# Fitting a helical minibinder to a peptidoglycan-binding protein

A surface that mixes exposed tyrosine and proline rings with polar side chains and open loop backbone poses a chemical problem. A binder has to cover the nonpolar parts without cutting the polar groups off from water, unless it can offer them new partners.

The target here is a peptidoglycan-binding domain-containing protein from Bacillota, and the binder is a helical miniprotein of 80 residues. Every structure and outcome below comes from computation, not from laboratory measurement.

Target sequence: MADQLVLRAQQYLNSMYGTHGAWVDLEENGLTGTVMIEGLVRAFQIQNNVPNVTGYLGPYTIQVMKNLPKISKMDPEDEPDPNVCLIQCALFCKGYNAGGVTGICYTTGENAVKEMQEDANIGVTGVIDWKVWAGLFSMYWFKLVSGGNTTMQTIQR

Starting binder: MKNFKKAKKIEEEAEKDIDDAFAIIIKKGKTPEEAYKEILETFEILRAGAKREAAQDYKDFLDNEKVYAEEKLKEAIENQ

Folding the sequences together gives this model.
């Protein structure tokens, strides 16, 4: 079943990354699946200068995520952050309403991150850290449809 | 046939990812044992989060990559 928030994410990703040589265009159909999650990982890899843009979430990409600054609740007047756009896209794919693909994570975005963290049974901070990145960008965590997520209980090991 | 070539390419990309991760962790001043532990934790976390029935091939893939990471640790120790 098509989802309008996933469709917004697909449109954003194709528009932002569509001219990059390693980009693989997403079908703009509002459906989340393996191809959509691989696309999210490619977008992260392009945005954060991972040398090998594969769509594979592996140890190198996780190291890059660990080195990123944590993102706390922003000011509405802050400059949009492309990494926040990616988080907002991933939240939509996992059934959380980030409010938009704005690049500014404040009230609605902070609440979506807290909901994700609670479902994942990790520290509920509203702060985007490497565990938030890893969980949202993992292929087989979280249901890709609305409803409860039964797969995130072990991320805190 | 085609499945063999695709699987081989995926394995080569994953092995290169481990090699590159090892290199960057060592460059930060960590020991080979610390680098192995960080890489192992990544695969263990990804495996534990993959709970859907369709994920079994993925879990098997991750288990194979842990073996490759262990071989990189042994190689790094022998080259000391």
């Amino acid at each position: 079943m098509a989802d309008q928030l996933v469709l917004r994410a697909q449109q954003y990703l194709n528009s932002m990354y569509g001219t990059h040589g390693a980009w693989v265009d997403l079908e703009e159909n509002g459906l989340t699946g393996t191809v959509m999650i691989e696309g999210l990982v490619r977008a992260f890899q392009i945005q954060n200068n991972v040398p090998n843009v594969t769509g594979y979430l592996g140890p190198y990409t996780i190291q890059v995520m660990k080195n990123l600054p944590k993102i706390s609740k922003m000011d509405p007047e802050d400059e949009p952050d492309p990494n926040v756009c990616l988080i907002q896209c991933a939240l939509f794919c996992k059934g959380y309403n980030a409010g938009g693909v704005t690049g500014i994570c404040y009230t609605t975005g902070e609440n979506a991150v807290k909901e994700m963290q609670e479902d994942a049974n990790i520290g509920v901070t509203g702060v985007i850290d490497w565990k938030v990145w890893a969980g949202l960008f993992s292929m087989y965590w979280f249901k890709l449809v609305s409803g409860g997520n039964t797969t995130m209980q072990t991320i805190q090991r | 046939m085609k499945n063999f070539k695709k699987a081989k390419k995926i394995e080569e990309e994953a092995e290169k990812d481990i090699d590159d991760a090892f290199a960057i962790i060592i460059k930060k001043g960590k020991t080979p044992e610390e680098a192995y532990k960080e890489i192992l934790e990544t695969f263990e976390i990804l495996r534990a989060g993959a709970k859907r029935e369709a994920a079994q091939d993925y879990k098997d893939f991750l288990d194979n990559e842990k073996v490759y990471a262990e071989e990189k640790l042994k190689e790094a120790i022998e080259n000391q």

Each trial edits the parent sequence, meaning the best design so far, and is compared with it. The starting binder has no reliably predicted position on the target.

## The first two helices and the loop after helix 2

Trial 1 puts leucine in place of both Gly49, in the binder's helix 2, and Ala54, in the following loop. Neither original residue has contacts that can be trusted. The pair is predicted to be neutral and is not kept. Leu49 rests against the target's Ala134 and Gly135, while Leu54 finds no lasting partner, so a new contact need not mean a better design.

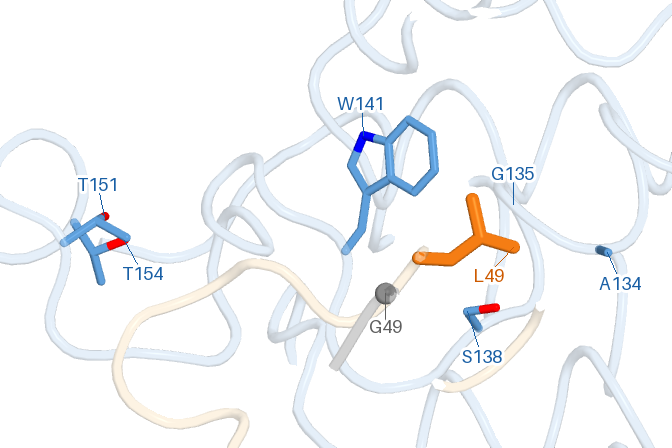
Leucine (orange) in place of binder Gly49 (gray), with target residues in blue, including Ala134 and Gly135. Only one of the repeated predictions is pictured each time, with dashes for its possible hydrogen bonds; a bond that most other predictions lack is treated as absent in the text.

Trial 2 tries tyrosine in place of Asp17 in binder helix 1, again with no defined contacts beforehand. The variant ranks about level, and the parent sequence stays. Even with an added aromatic ring, the binder's placement remains uncertain.

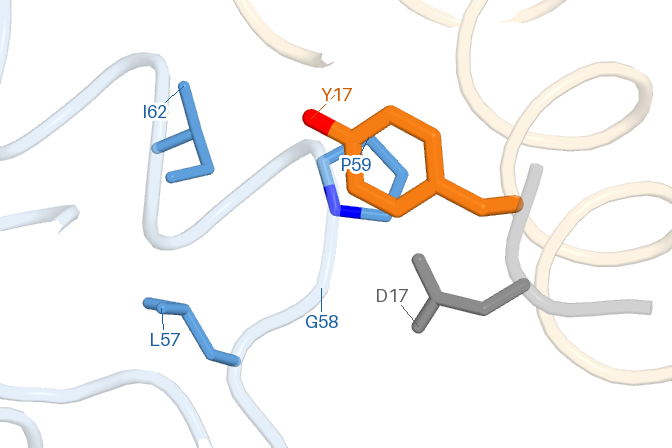
Tyrosine in place of binder Asp17, with the old binder overlaid on the new pose and target Leu57, Gly58, Pro59 and Ile62.

Trial 3 combines tyrosine in place of Phe43 with methionine in place of Arg52, in the same unplaced binder. The prediction is essentially unchanged, and neither edit carries forward. There is still no dependable pose to interpret.

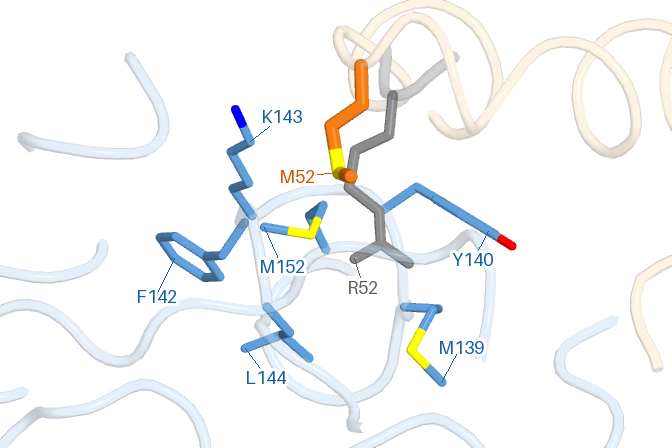
Methionine in place of binder Arg52, with target residues including Met139, Tyr140 and Phe142.

Trial 4 puts valine in place of the binder's Phe43, a helix 2 residue with no assigned partner so far. It comes out far ahead in the prediction and becomes the parent sequence. The binder now has a defined pose, with Val43 against the target's Pro59. A compact side chain plausibly lets the helix approach the proline, where phenylalanine or tyrosine would be too bulky.

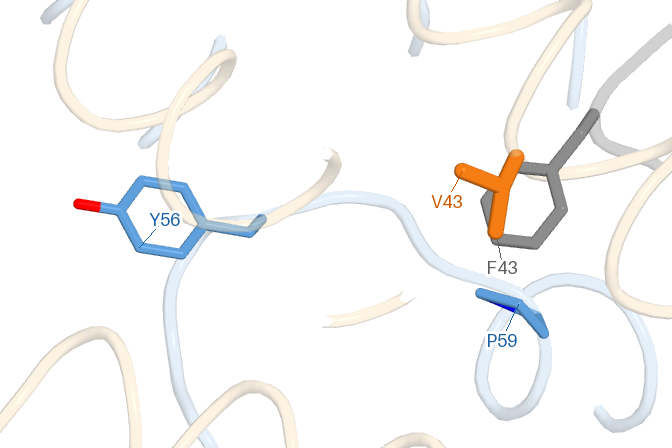
Valine in place of binder Phe43, with target Tyr56 and Pro59.

## Around the target's Tyr56 to Lys66 segment

Trial 5 pairs asparagine in place of binder Asp17, which touches the target's Gly58, with phenylalanine in place of binder Leu46, which covers the target's Leu57 and Gly58. The variant ranks far lower and is dropped. It has no reliable pose. Glycine allows a close approach that a rigid ring might obstruct, but either edit could be responsible.

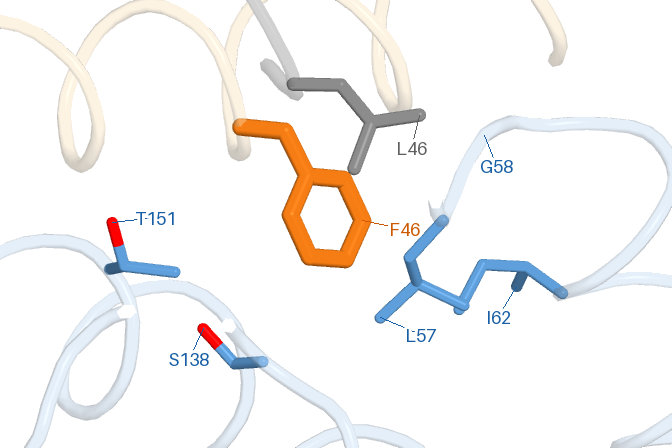
Phenylalanine in place of binder Leu46, with target residues including Leu57, Gly58 and Ile62.

Trial 6 gives the binder histidine in place of Glu38 and tryptophan in place of Phe61. The glutamate makes a hydrogen bond to target Gln63 and a salt bridge with target Lys66, while the phenylalanine, in helix 3, lies against target Tyr56. Together the edits are predicted to be neutral, and neither is adopted.

His38 hydrogen-bonds to Lys66, and Trp61 spreads across the target's Tyr56, Leu57 and Gly58. Meanwhile, binder Asp17, Thr42 and Glu65 lose touch with target Gly58, Ile62 and Pro59, respectively. The gains and losses may roughly cancel.

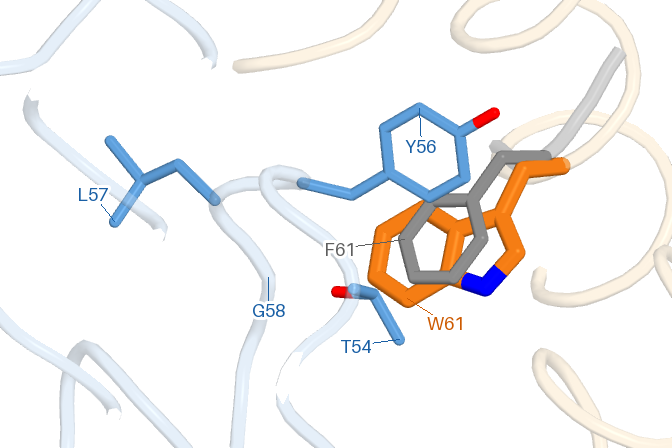
Tryptophan in place of binder Phe61, with target Thr54, Tyr56, Leu57 and Gly58.

Trial 7 sets serine in place of the binder's Leu46, which sits over target Leu57 and Gly58. The edit is predicted to be strongly deleterious and is discarded. The binder can no longer be placed with confidence, probably because a small polar side chain cannot supply leucine's nonpolar cover.

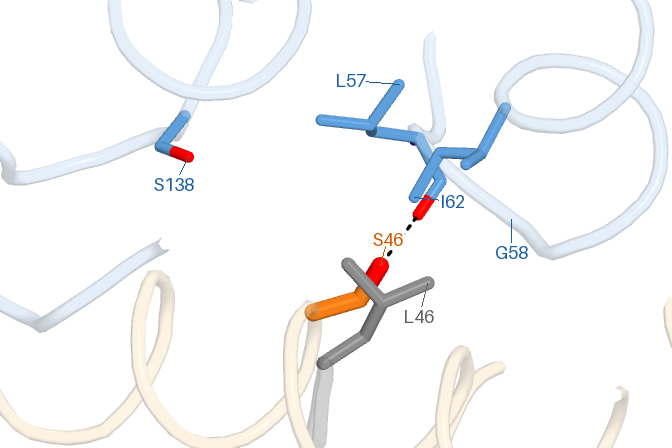
Serine in place of binder Leu46, with target Leu57, Gly58, Ile62 and Ser138.

In trial 8, the binder receives valine in place of Thr42 and methionine in place of Asp57. The threonine nestles against target Pro59 and Ile62, whereas the aspartate only grazes target Tyr56. The pair comes out far behind in the prediction and is not kept. No clear pose remains. Valine nearly matches threonine in shape, so the missing hydroxyl may matter, but so may the charge lost at binder position 57.

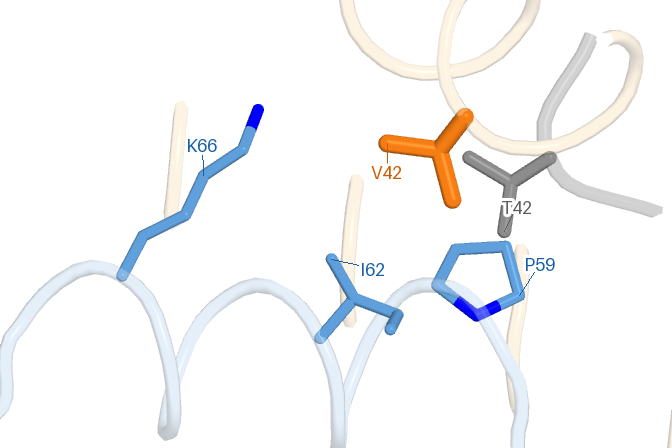
Valine in place of binder Thr42, with target Pro59, Ile62 and Lys66.

Trial 9 introduces leucine in place of binder Ile24, which contacts target Tyr60 and Gln63, and tyrosine in place of binder Glu65, which contacts target Pro59. This design ranks much lower, leaving the parent sequence as it is. Its placement is uncertain. Altered branching or a large ring beside the proline could spoil the fit, and the trial cannot separate the two.

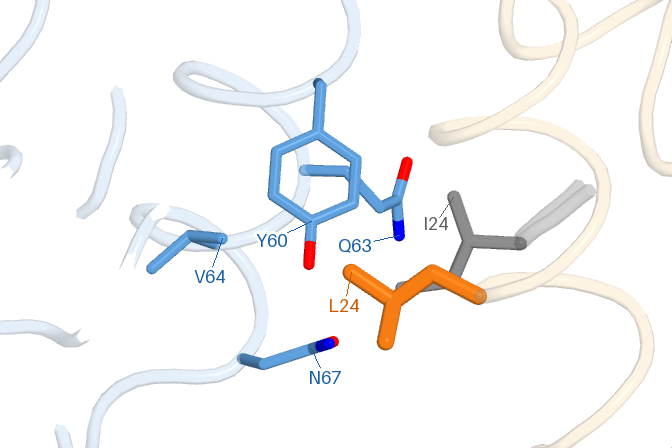
Leucine in place of binder Ile24, with target Tyr60, Gln63, Val64 and Asn67.

Trial 10 tests tryptophan in place of the binder's Ile39, another neighbor of target Pro59. It falls far behind in the prediction and is set aside. The binder loses its defined position, suggesting that the space around the proline cannot take an indole ring.

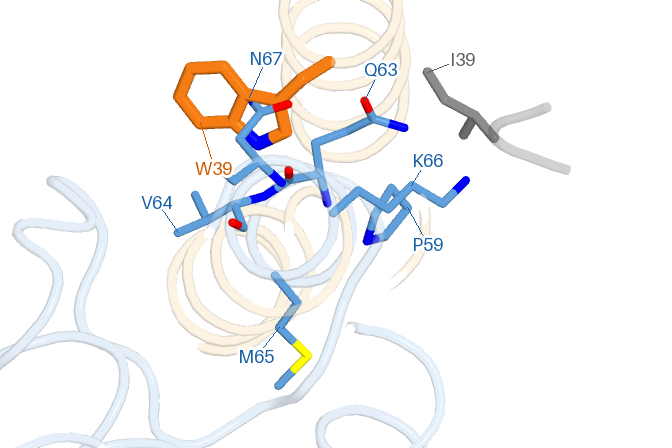
Tryptophan in place of binder Ile39, overlaid on the earlier design's pose, with target residues including Pro59, Gln63 and Lys66.

## Helix 3 and the residues facing the target's loop

Trial 11 puts leucine in place of binder Asp57, which only brushes target Tyr56. The variant ranks far lower and is dropped. The pose shifts, leaving the new leucine in faint contact with target Thr34. Binder Ile45 picks up target Val145, but binder Glu13 leaves target Asn52 and Thr54, and binder Asp17 leaves target Gly58. Both nonpolar replacements for Asp57 appear in much poorer designs, so a charged residue at this edge may help set the binder's orientation.

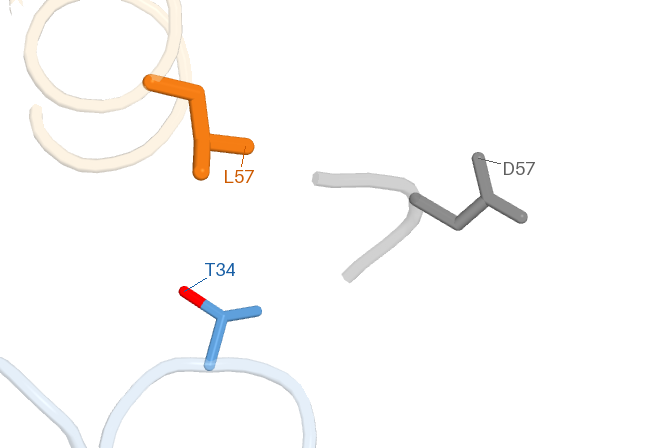
Leucine in place of binder Asp57, with the old binder overlaid on the new pose and target Thr34.

Trial 12 edits adjacent binder residues, with glutamine in place of Phe61 and phenylalanine in place of Leu62. Phe61 leans on target Tyr56, and Leu62 just reaches target Leu57. The combination is predicted to be highly deleterious and is not retained. No trustworthy pose emerges. Losing the ring contact, adding bulk next door, or both could account for this.

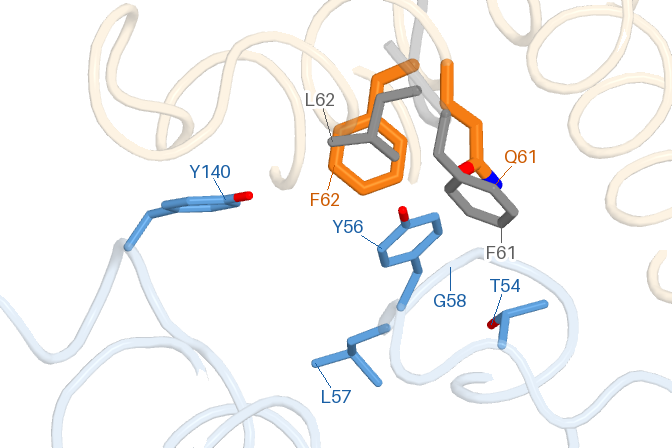
Glutamine in place of binder Phe61 and phenylalanine in place of binder Leu62, with target residues including Tyr56 and Leu57.

Trial 13 has phenylalanine in place of the binder's Thr42, which meets target Pro59 and Ile62. It comes out far behind the parent sequence in the prediction and is discarded. The binder has no settled placement. Crowding is a likely cause here, though this edit also removes the hydroxyl, as valine does in trial 8.

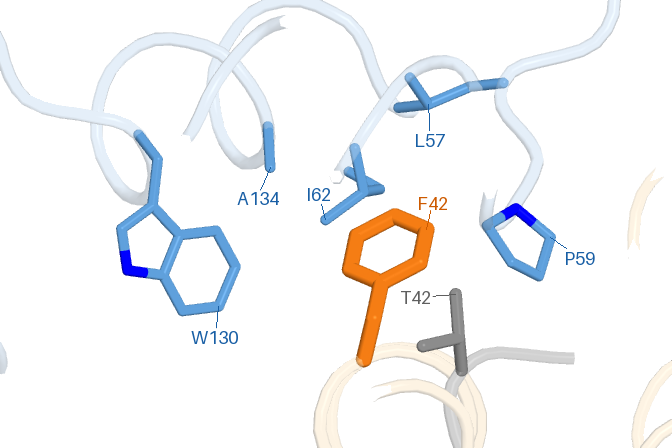
Phenylalanine in place of binder Thr42, with target residues including Leu57, Pro59 and Ile62.

Trial 14 uses tryptophan in place of binder Asp17, the residue lying against target Gly58. The design ranks much lower and is not carried forward. In a different pose, Trp17 touches the target's Tyr56, Gly58, Pro59, Trp141 and Phe142 and hydrogen-bonds to the backbone of target Leu57. The ring seems to win these contacts at the expense of the overall arrangement. Tyrosine's neutral result in trial 2 is compatible with this, since that binder has no defined pose to lose.

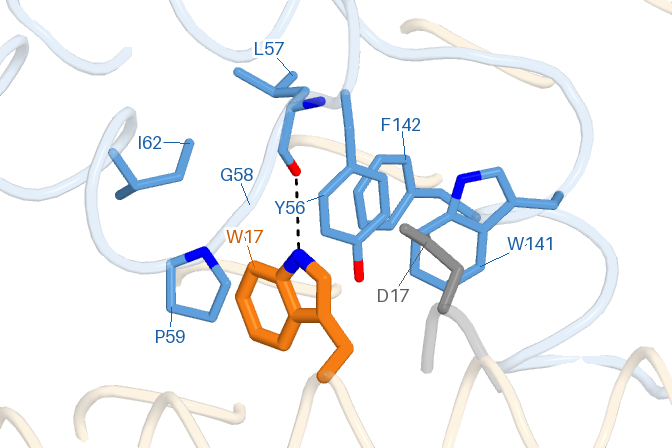
Tryptophan in place of binder Asp17, with the old binder overlaid on the new pose and target residues including Tyr56, Leu57, Gly58 and Trp141.

Trial 15 puts serine in place of binder Phe61, the partner of target Tyr56. The predicted effect is strongly deleterious, so the parent sequence stands. Ser61 makes no consistent target contact, and the binder slides. Its Asp17 gains a hydrogen bond to the backbone of target Tyr60, and its Ile45 reaches target Val145. However, its Glu13 parts from target Asn52 and Thr54, and its Lys16 from Asn52. The ring on helix 3 apparently helps keep helix 1 in register.

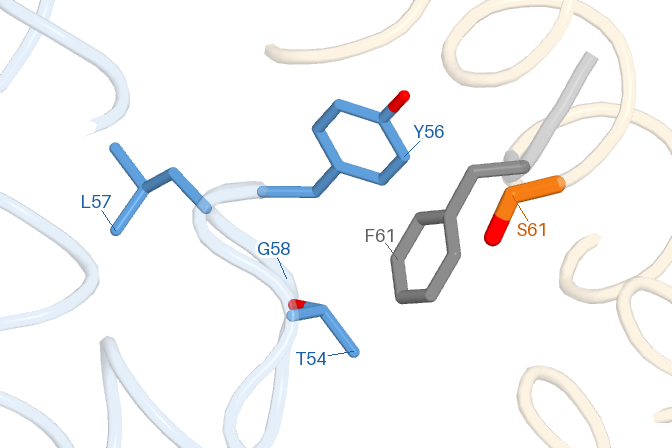
Serine in place of binder Phe61, with target Thr54, Tyr56, Leu57 and Gly58.

Trial 16 offers the same target tyrosine methionine in place of binder Phe61. The variant ranks far lower and is dropped. Met61 still touches Tyr56, yet the pose moves. Binder Asp17 again bonds to the backbone of target Tyr60, and binder Glu13 loses target Asn52 and Thr54. Since only the tryptophan variant holds level, this position appears to need a flat aromatic face, beyond mere hydrophobicity.

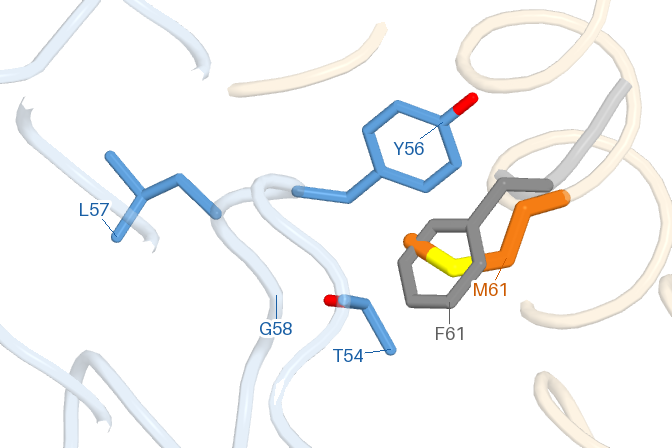
Methionine in place of binder Phe61, with target Thr54, Tyr56, Leu57 and Gly58.

## Helix 1 and the rim of the interface

Trial 17 combines leucine in place of binder Ile25, which touches target Gln63, with glycine in place of binder Arg52, a loop residue with no stable target partner. The pair comes out far ahead in the prediction and becomes the parent sequence. Leu25 keeps the Gln63 contact, and Gly52 lightly brushes target Tyr140. These contacts do not explain so large a gain. Leucine may suit the helix better, or glycine may relax the loop, but neither edit is tested alone.

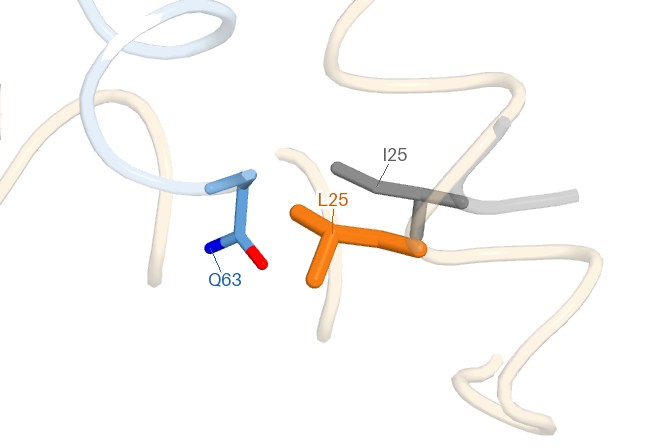
Leucine in place of binder Ile25, with target Gln63.

Trial 18 reverses a charge, with lysine in place of binder Glu13, which rests on target Thr54 and hydrogen-bonds through its backbone to target Asn52. The edit is predicted to be neutral and is not kept. Lys13 preserves both interactions, probably because neither depends on the charged tip of the side chain.

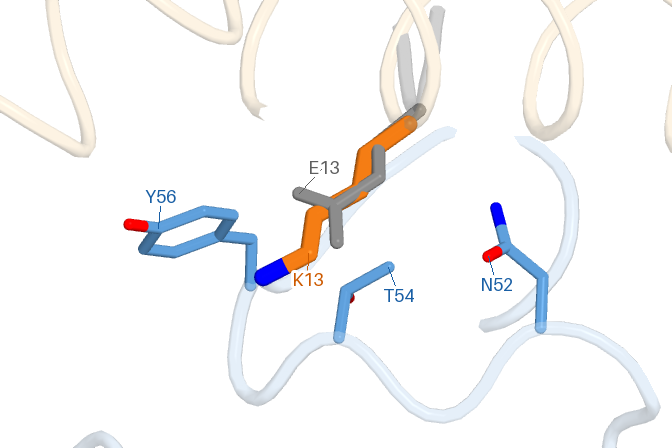
Lysine in place of binder Glu13, with target Asn52, Thr54 and Tyr56.

## The interface as a whole

The best design is the one from trial 17, with valine in place of Phe43, leucine in place of Ile25 and glycine in place of Arg52. It ranks far higher than the starting binder, and its interface is predicted with confidence.

Final binder: MKNFKKAKKIEEEAEKDIDDAFAILIKKGKTPEEAYKEILETVEILRAGAKGEAAQDYKDFLDNEKVYAEEKLKEAIENQ

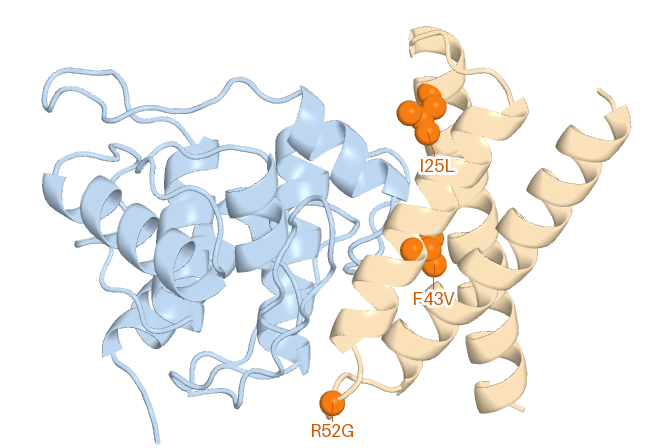
The final complex, with the target in pale blue, the binder in pale orange and the side chains that differ from the start as orange spheres.

The predictions favor a close fit of modest side chains around the target's Leu57, Gly58 and Pro59. The binder supplies a compact valine at 43, aliphatic residues at 39 and 46, and threonine at 42, with Asp17, Ala21 and Glu65 alongside. Aromatic rings are favored opposite the target's Tyr56, where binder Phe61 and Tyr58 sit, although Tyr58 is never varied.

Around this center, binder Ile24 meets target Tyr60 and Gln63, while binder Ile45 and Ala50 meet target Phe142 and Tyr140. Polar links run from binder Lys28 to target Gln63 and Asn67, and from binder Glu38 to target Gln63 and Lys66. Binder positions 13 and 38 appear to tolerate some change, and Leu25 and Gly52 are best kept as a pair.

For predicted binding, the binder edits to avoid are bulky rings at 17, 39, 42 and 43, a small polar residue at 46, a nonpolar replacement for Asp57, and the loss of the aromatic ring at 61.